Side-chain swaps in a minibinder against an actinomycete NlpC/P60 protein

The target was an NlpC/P60 domain-containing protein from Actinomycetes, a member of a family best known for cleaving bacterial cell-wall peptides. Its sequence was: MPATPRTLRTCALALAGLGLSASTLTALPAAAADGDPGSATTTTTATKTTTKTTTKRTAKRTAARRVSSRVLSARDIAMRQRGDAYAYGAAGPHRFDCSGLIRYSYARAGFDVPRTSRAQAGHTRRIAKKNMRAGDLMFFYGSGGVYHAGIFLRWSKGHALMLHSPGSGQRVRISAPWTSQWFGGTLRRR

The starting design was a 65-residue minibinder with this sequence: MRKMNKKEKKEFKQFLKDHVWNEYGMYKHRKKRKGKKPLSLKEWKKKNYFYMKKSFLQNKKEKKQ

Predicted starting complex, target first:
Amino acid sequence: MPATPRTLRTCALALAGLGLSASTLTALPAAAADGDPGSATTTTTATKTTTKTTTKRTAKRTAARRVSSRVLSARDIAMRQRGDAYAYGAAGPHRFDCSGLIRYSYARAGFDVPRTSRAQAGHTRRIAKKNMRAGDLMFFYGSGGVYHAGIFLRWSKGHALMLHSPGSGQRVRISAPWTSQWFGGTLRRR
Amino acid sequence: MRKMNKKEKKEFKQFLKDHVWNEYGMYKHRKKRKGKKPLSLKEWKKKNYFYMKKSFLQNKKEKKQ
Repeated sequence: MPATPRTLRTCALALAGLGLSASTLTALPAAAADGDPGSATTTTTATKTTTKTTTKRTAKRTAARRVSSRVLSARDIAMRQRGDAYAYGAAGPHRFDCSGLIRYSYARAGFDVPRTSRAQAGHTRRIAKKNMRAGDLMFFYGSGGVYHAGIFLRWSKGHALMLHSPGSGQRVRISAPWTSQWFGGTLRRR
Repeated sequence: MRKMNKKEKKEFKQFLKDHVWNEYGMYKHRKKRKGKKPLSLKEWKKKNYFYMKKSFLQNKKEKKQ
């Protein structure tokens, strides 16, 4: 039964992430510019002092960007599995259940994610729907807990789009959620 | 389909414990969307036992590769 996409919601909020990474990027250049004689403007000493403090914060943000790049690589690996068949308990290389697709794809990008969707939900950091970014995970729940998982791609016309392995007789594909009863989890830092 | 040894039977019990709820959860939601009453978990497991066992054994073969 195709999931009826939940009633259209303006879940694509204009307030998606204030670009916190961007505001911190302004601190980077000073440390990396030690070899630039052409700008010989002033006060090298004050710049270098500011640069050293900035370099510590820059290193932290660079590490966070590296994790984000690995999340996007995992998303790309999962996207390459489109058309592969669903199978109970499978985690690749050719057939997948919902959490097996995530396990397979994210392991190949260097993440140690657990095997079941319930364990994956507990392993990831919970995030608000408005803060979902490509490669964050979606966990569907009911009275018995988490029963399905997918990979968030983007907001489109007021609803999420995800990559998932949906069930028996089906193949890895892009779908909208059939319910609003899902929550986000991320492997990204911060 | 061949008989499972004692070790495999133990592994299959764990496989069911790990995966049945996801499968049954999706099954229930599909039935309810069609306006139909889903089978109980017990009846659903009975109906799907062979399918789950076949998948378990196939997955073991694929892991050895």

The site on the target consisted largely of loops. One stretch ran from Tyr86 through Tyr88, Gly89 and Ala90 to Arg95 and Asp97. Short helical segments contributed Cys98, Ser99, Ser117 and Arg118, a strand supplied Tyr147 and His148, and further loops carried Thr116, Ser168 and Trp178. The binder met this surface with two helices, the first reaching across the site and the second lying against the target's Tyr88 to Arg95 segment. Residues numbered above 65 always belong to the target, and the rest to the binder.

All structures and changes in binding described here came from computer prediction, not from laboratory measurement. Each candidate was made from, and compared with, the best design up to that point, called the baseline.

The first candidate carried Asn59Ile, in the binder's second helix, and was predicted to improve binding. Asn59 had hydrogen-bonded to the target's Arg95 and to the backbone of Tyr88 and Gly89, while resting on Ala90. Isoleucine gave up those bonds and lay against Gly89 and Ala90, and the binder's Trp21 gained a bond to the backbone of Val146. Such small residues leave room for a branched hydrocarbon, which may have suited the patch better than an amide. The swap entered the baseline.

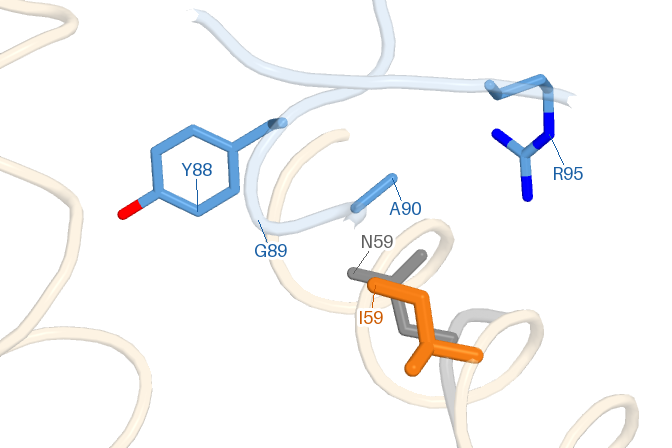
Asn59Ile beside the target's Tyr88, Gly89, Ala90 and Arg95, with the old side chain in gray, the new one in orange and target residues in blue. Only one of the repeated predictions is pictured each time, with dashes for its possible hydrogen bonds; the text counts only contacts that most of the models share.

With Glu23Arg, in the first helix, predicted affinity fell. Glutamate had lain against the target's Tyr86 and Tyr88 and hydrogen-bonded to Tyr86. Arginine kept the Tyr88 contact and found a bond to Ser168, but it left Tyr86, and the binder's Trp21 lost its bond to Val146. The new partner apparently did not make up for these losses, and Glu23 stayed.

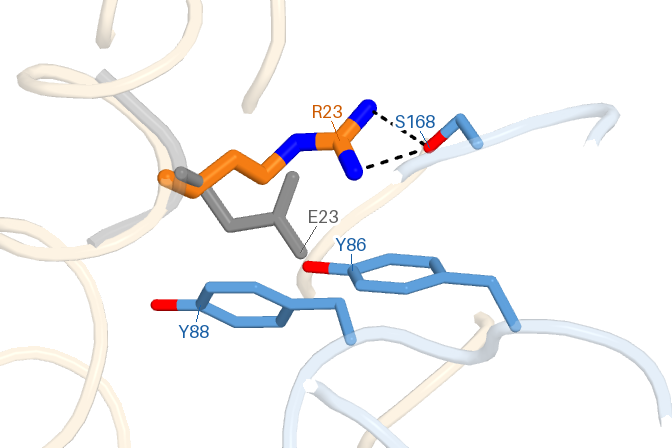
Glu23Arg with the target's Tyr86, Tyr88 and Ser168.

The neighboring swap Asn22Ile was computed to be strongly unfavorable. Asn22 had hydrogen-bonded to the target's Ser117 and leaned on Tyr147. The candidate could not be placed reliably on the target, so its contacts were unknown. A branched side chain unable to form hydrogen bonds was probably a poor match for this polar recess, and the swap was dropped.

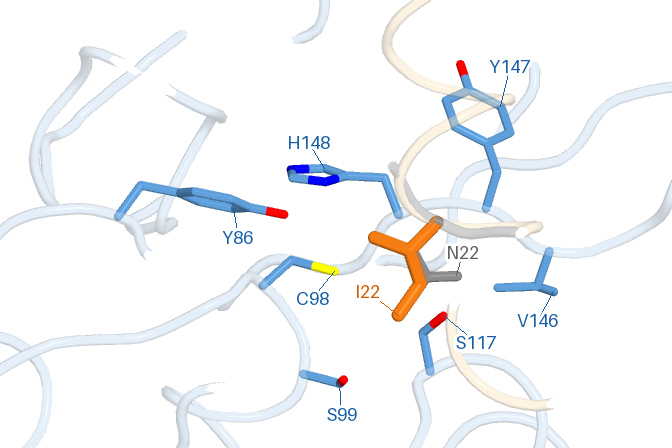
Asn22Ile among the target's Cys98, Ser99, Ser117, Tyr147 and His148.

Ile59Lys was expected to reduce affinity sharply. It too left the binding arrangement uncertain. Lysine replaced the compact group on the target's Gly89 and Ala90 with a long, positive one, plausibly unwelcome so near Arg95. Isoleucine was retained.

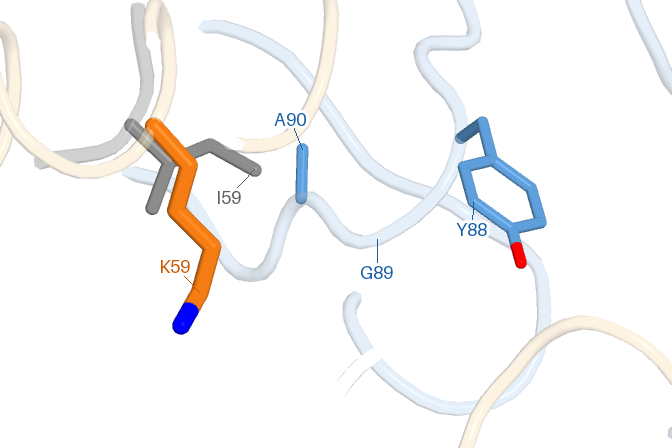
Ile59Lys with the target's Tyr88, Gly89 and Ala90.

For Gln58Leu, predicted affinity was lower. Glutamine in this second-helix position had only grazed the target's Arg95, whereas leucine settled against it. The bond from the binder's Trp21 to Val146 disappeared, but the contacts offered no clear explanation for the decline. The baseline was unchanged.

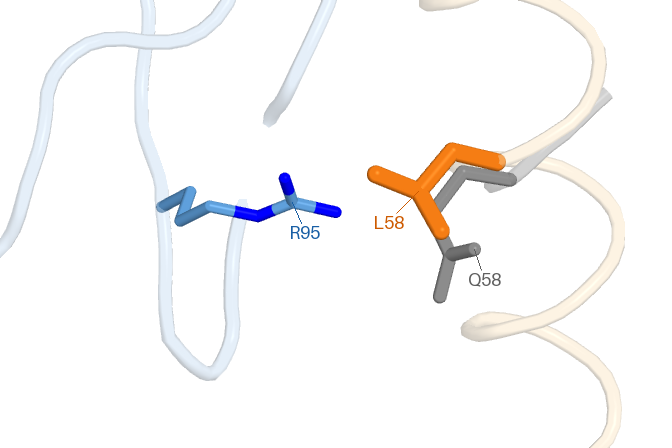
Gln58Leu next to the target's Arg95.

Asn22Asp was expected to enhance affinity. Aspartate preserved the bond to the target's Ser117 and the contact with Tyr147, and it added a bond to Ser99 and contact with Cys98. The binder's Tyr51 also gained a bond to the backbone of Tyr88. A carboxylate is about the size of the amide it replaced and accepts hydrogen bonds through both oxygens, which likely suited the pair of serines and fitted the poor result with isoleucine. Asp22 was carried forward.

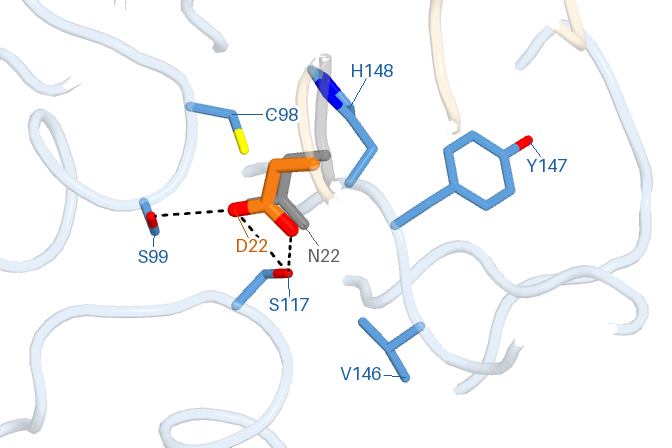
Asn22Asp with the target's Cys98, Ser99, Ser117, Tyr147 and His148.

Ile59Thr was predicted to impair binding. Threonine hydrogen-bonded to the target's Arg95, as the original asparagine had, but no longer covered Gly89 and Ala90. Isoleucine had now outperformed asparagine, lysine and threonine, suggesting that nonpolar coverage mattered more here than a polar link. It remained in place.

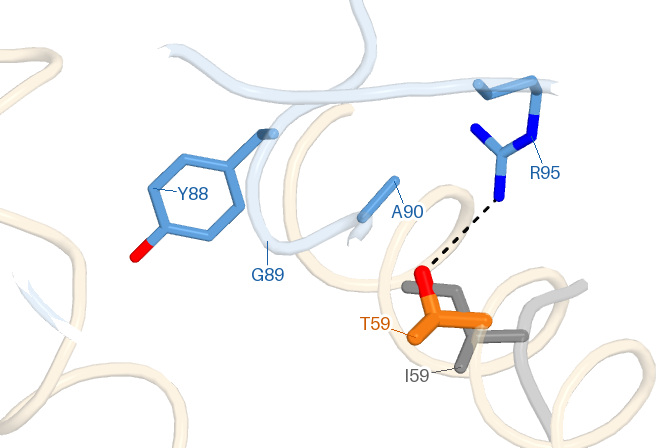
Ile59Thr with the target's Tyr88, Gly89, Ala90 and Arg95.

Glu23Gln left predicted affinity essentially unchanged. Glutamine kept the bond to the target's Tyr86 and the contacts with both tyrosines, and it added a bond to Asp97, while the binder's Asp22 gained one to the Ser117 backbone. Read alongside the arginine result, this implied that engaging Tyr86 counted for more than carrying a negative charge. The baseline kept glutamate.

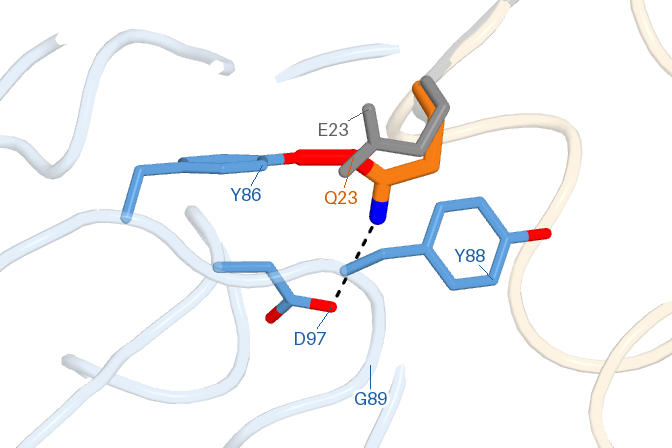
Glu23Gln with the target's Tyr86, Tyr88, Gly89 and Asp97.

The charge reversal Glu62Lys, near the end of the second helix, was computed to be unfavorable. Glutamate had formed a salt bridge with the target's Arg95, and lysine put a positive charge beside it instead. The binder's His19 and Val20 also lost their contacts with Tyr88, and Trp21 lost its contact with Gly144. Repulsion in place of attraction was the likely cause, and the swap was discarded.

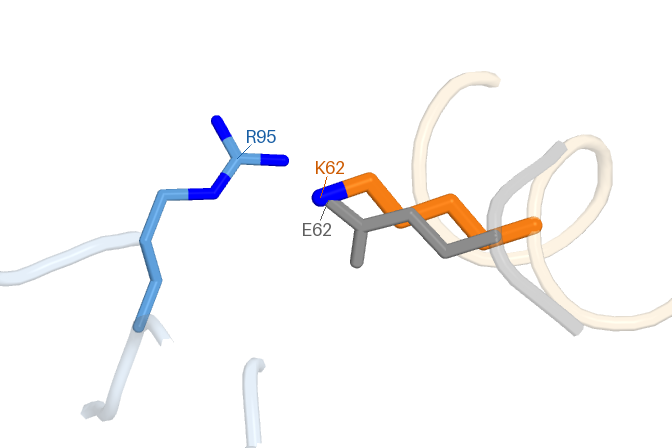
Glu62Lys opposite the target's Arg95.

When Asp22Trp, His29Ile and Met52Ile were made together, predicted affinity fell steeply. In the baseline, Asp22 had bonded to the target's two serines, His29 had bonded to and rested on Trp178, and Met52 had lain against Tyr88. No dependable model of the new complex emerged. A bulky indole in the serine recess was a reasonable suspect, but the three effects could not be separated, and none of the swaps was kept.

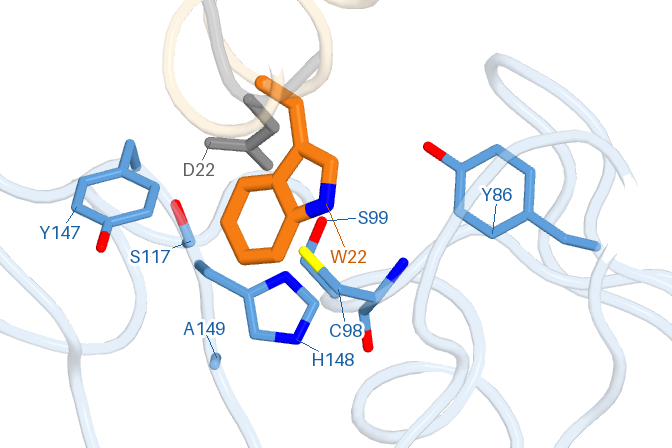
Asp22Trp, with the variant laid onto the earlier design's pose, among the target's Tyr86, Cys98, Ser99, Ser117, Tyr147 and His148.

The combination of Lys28Leu, Tyr51Val and Ser55Ala was predicted to impair binding severely. Position 28 made no lasting contact with the target as either residue. Tyr51 and Ser55 had each touched the target's Tyr88 and bonded to its backbone. Valine lost steady contact altogether, and alanine still touched Tyr88 but had no hydroxyl for the bond. The binder's His19 also left Gly89, and Trp21 lost its bond to Val146. A looser hold on the Tyr88 loop may have been responsible, though no single swap could be blamed. All three were set aside.

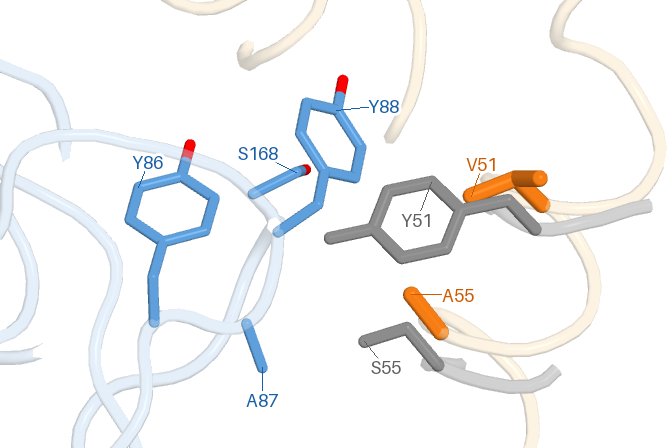
Tyr51Val and Ser55Ala with the target's Tyr86, Ala87, Tyr88 and Ser168.

With Tyr51Arg alone, predicted affinity rose markedly. Arginine gave up tyrosine's contacts with the target's Tyr88 and instead touched and hydrogen-bonded to Ser168. The first helix adjusted as well: Asp22 gained a bond to the Ser117 backbone while coming close to the like-charged Asp97, Trp21 parted from Gly144 and Val146, and His29 no longer rested on Trp178. The long side chain may have helped by reaching a separate loop, although these mixed changes did not fully explain so large a gain. This candidate became the baseline.

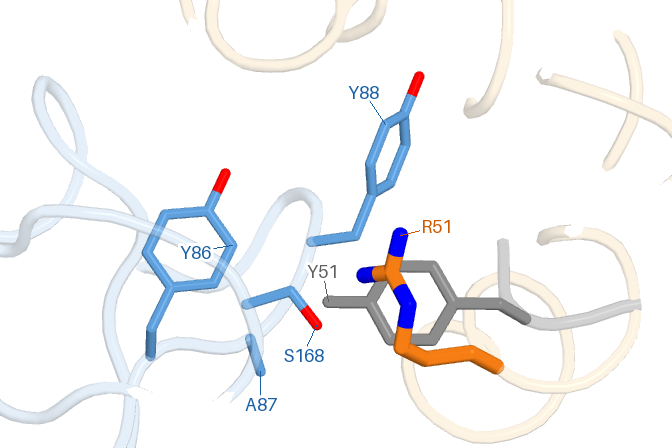
Tyr51Arg with the target's Tyr86, Ala87, Tyr88 and Ser168.

Arg51Ala was expected to reduce affinity greatly. Alanine touched the target's Tyr88 but no longer reached Ser168, and the binder's Leu16 and His19 lost their hold on Tyr88. New contacts from Trp21 to Gly144, Asp22 to Tyr147 and Asn48 to Tyr88 evidently did not compensate. The result supported a need for length at this position, and arginine stayed.

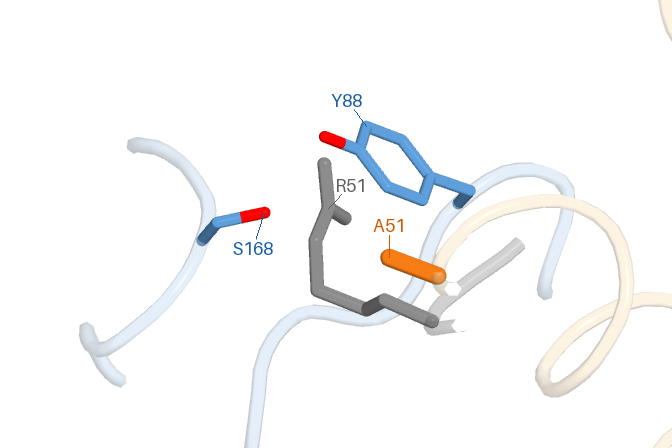
Arg51Ala with the target's Tyr88 and Ser168.

Predicted affinity was about the same after Leu16Asp, in the first helix. Leucine had lain against the target's Tyr88 and bonded to it through the binder's backbone, and aspartate likewise touched and bonded to it. The binder's His29 gained bonds to Tyr147 and Trp178, while Arg51 lost its bond to Ser168. Either these changes balanced or none mattered much, and Leu16 was retained.

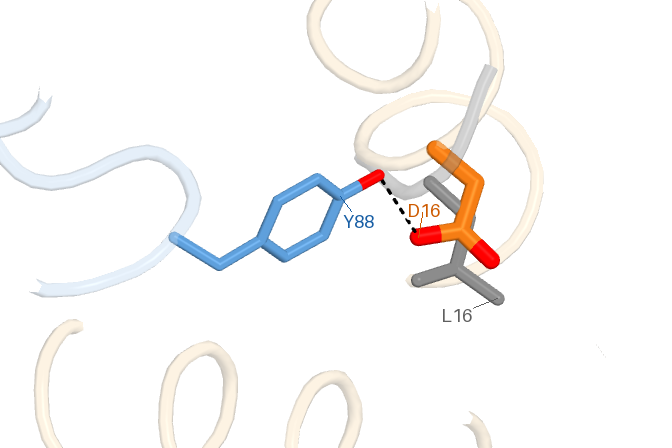
Leu16Asp beside the target's Tyr88.

Together, Asp18Leu, Glu23Asp and Met52Leu were computed to be favorable. Leu18 rested on the target's Thr116, which aspartate had only brushed. Asp23 preserved the bond to Tyr86 and the contacts with both tyrosines, and Leu52 took over methionine's place on Tyr88. The binder's Asp22 gained contact with Ser117 and His29 bonded to Tyr147, while Arg51 again lost its Ser168 bond, so that bond alone was unlikely to explain arginine's value. Closer nonpolar contact may have helped, but no swap could be credited individually. All three were adopted.

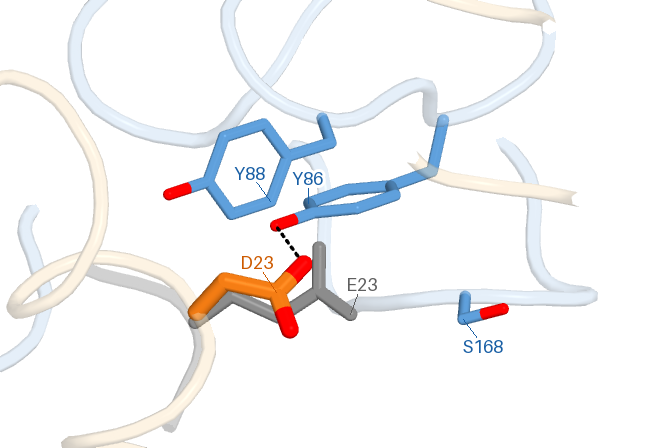
Glu23Asp with the target's Tyr86, Tyr88 and Ser168.

That candidate was the best overall, with a confidently modelled interface and a predicted affinity far above that of the start. It carried Asp18Leu, Asn22Asp, Glu23Asp, Tyr51Arg, Met52Leu and Asn59Ile, giving this sequence: MRKMNKKEKKEFKQFLKLHVWDDYGMYKHRKKRKGKKPLSLKEWKKKNYFRLKKSFLQIKKEKKQ

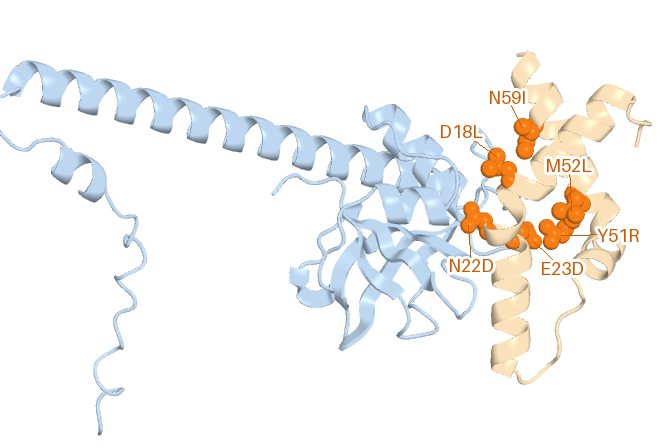
The whole final complex, with the target in pale blue, the binder in pale orange and side chains that differ from the start as orange spheres.

Overall, the predictions favored a binder that surrounded the target's Tyr88 with both helices, using Phe15, Leu16, His19, Trp44, Leu52 and Ser55, while Met26 and His29 covered Tyr147 and Trp178. Position 22 did best with a small hydrogen-bond acceptor, aspartate, facing Ser99 and Ser117, and position 23 with an acid or amide able to bond to Tyr86. In the second helix, the preferences were a long arginine at 51 reaching Ser168, a branched nonpolar residue at 59 against Ala90, and an acid at 62 paired with Arg95. Position 16 tolerated either leucine or aspartate, and the leucines at 18 and 52 were supported only as part of a group. The predictions argued against nonpolar side chains at 22, arginine at 23, short ones at 51, leucine at 58, polar ones at 59, and lysine at 59 or 62 near the target's Arg95.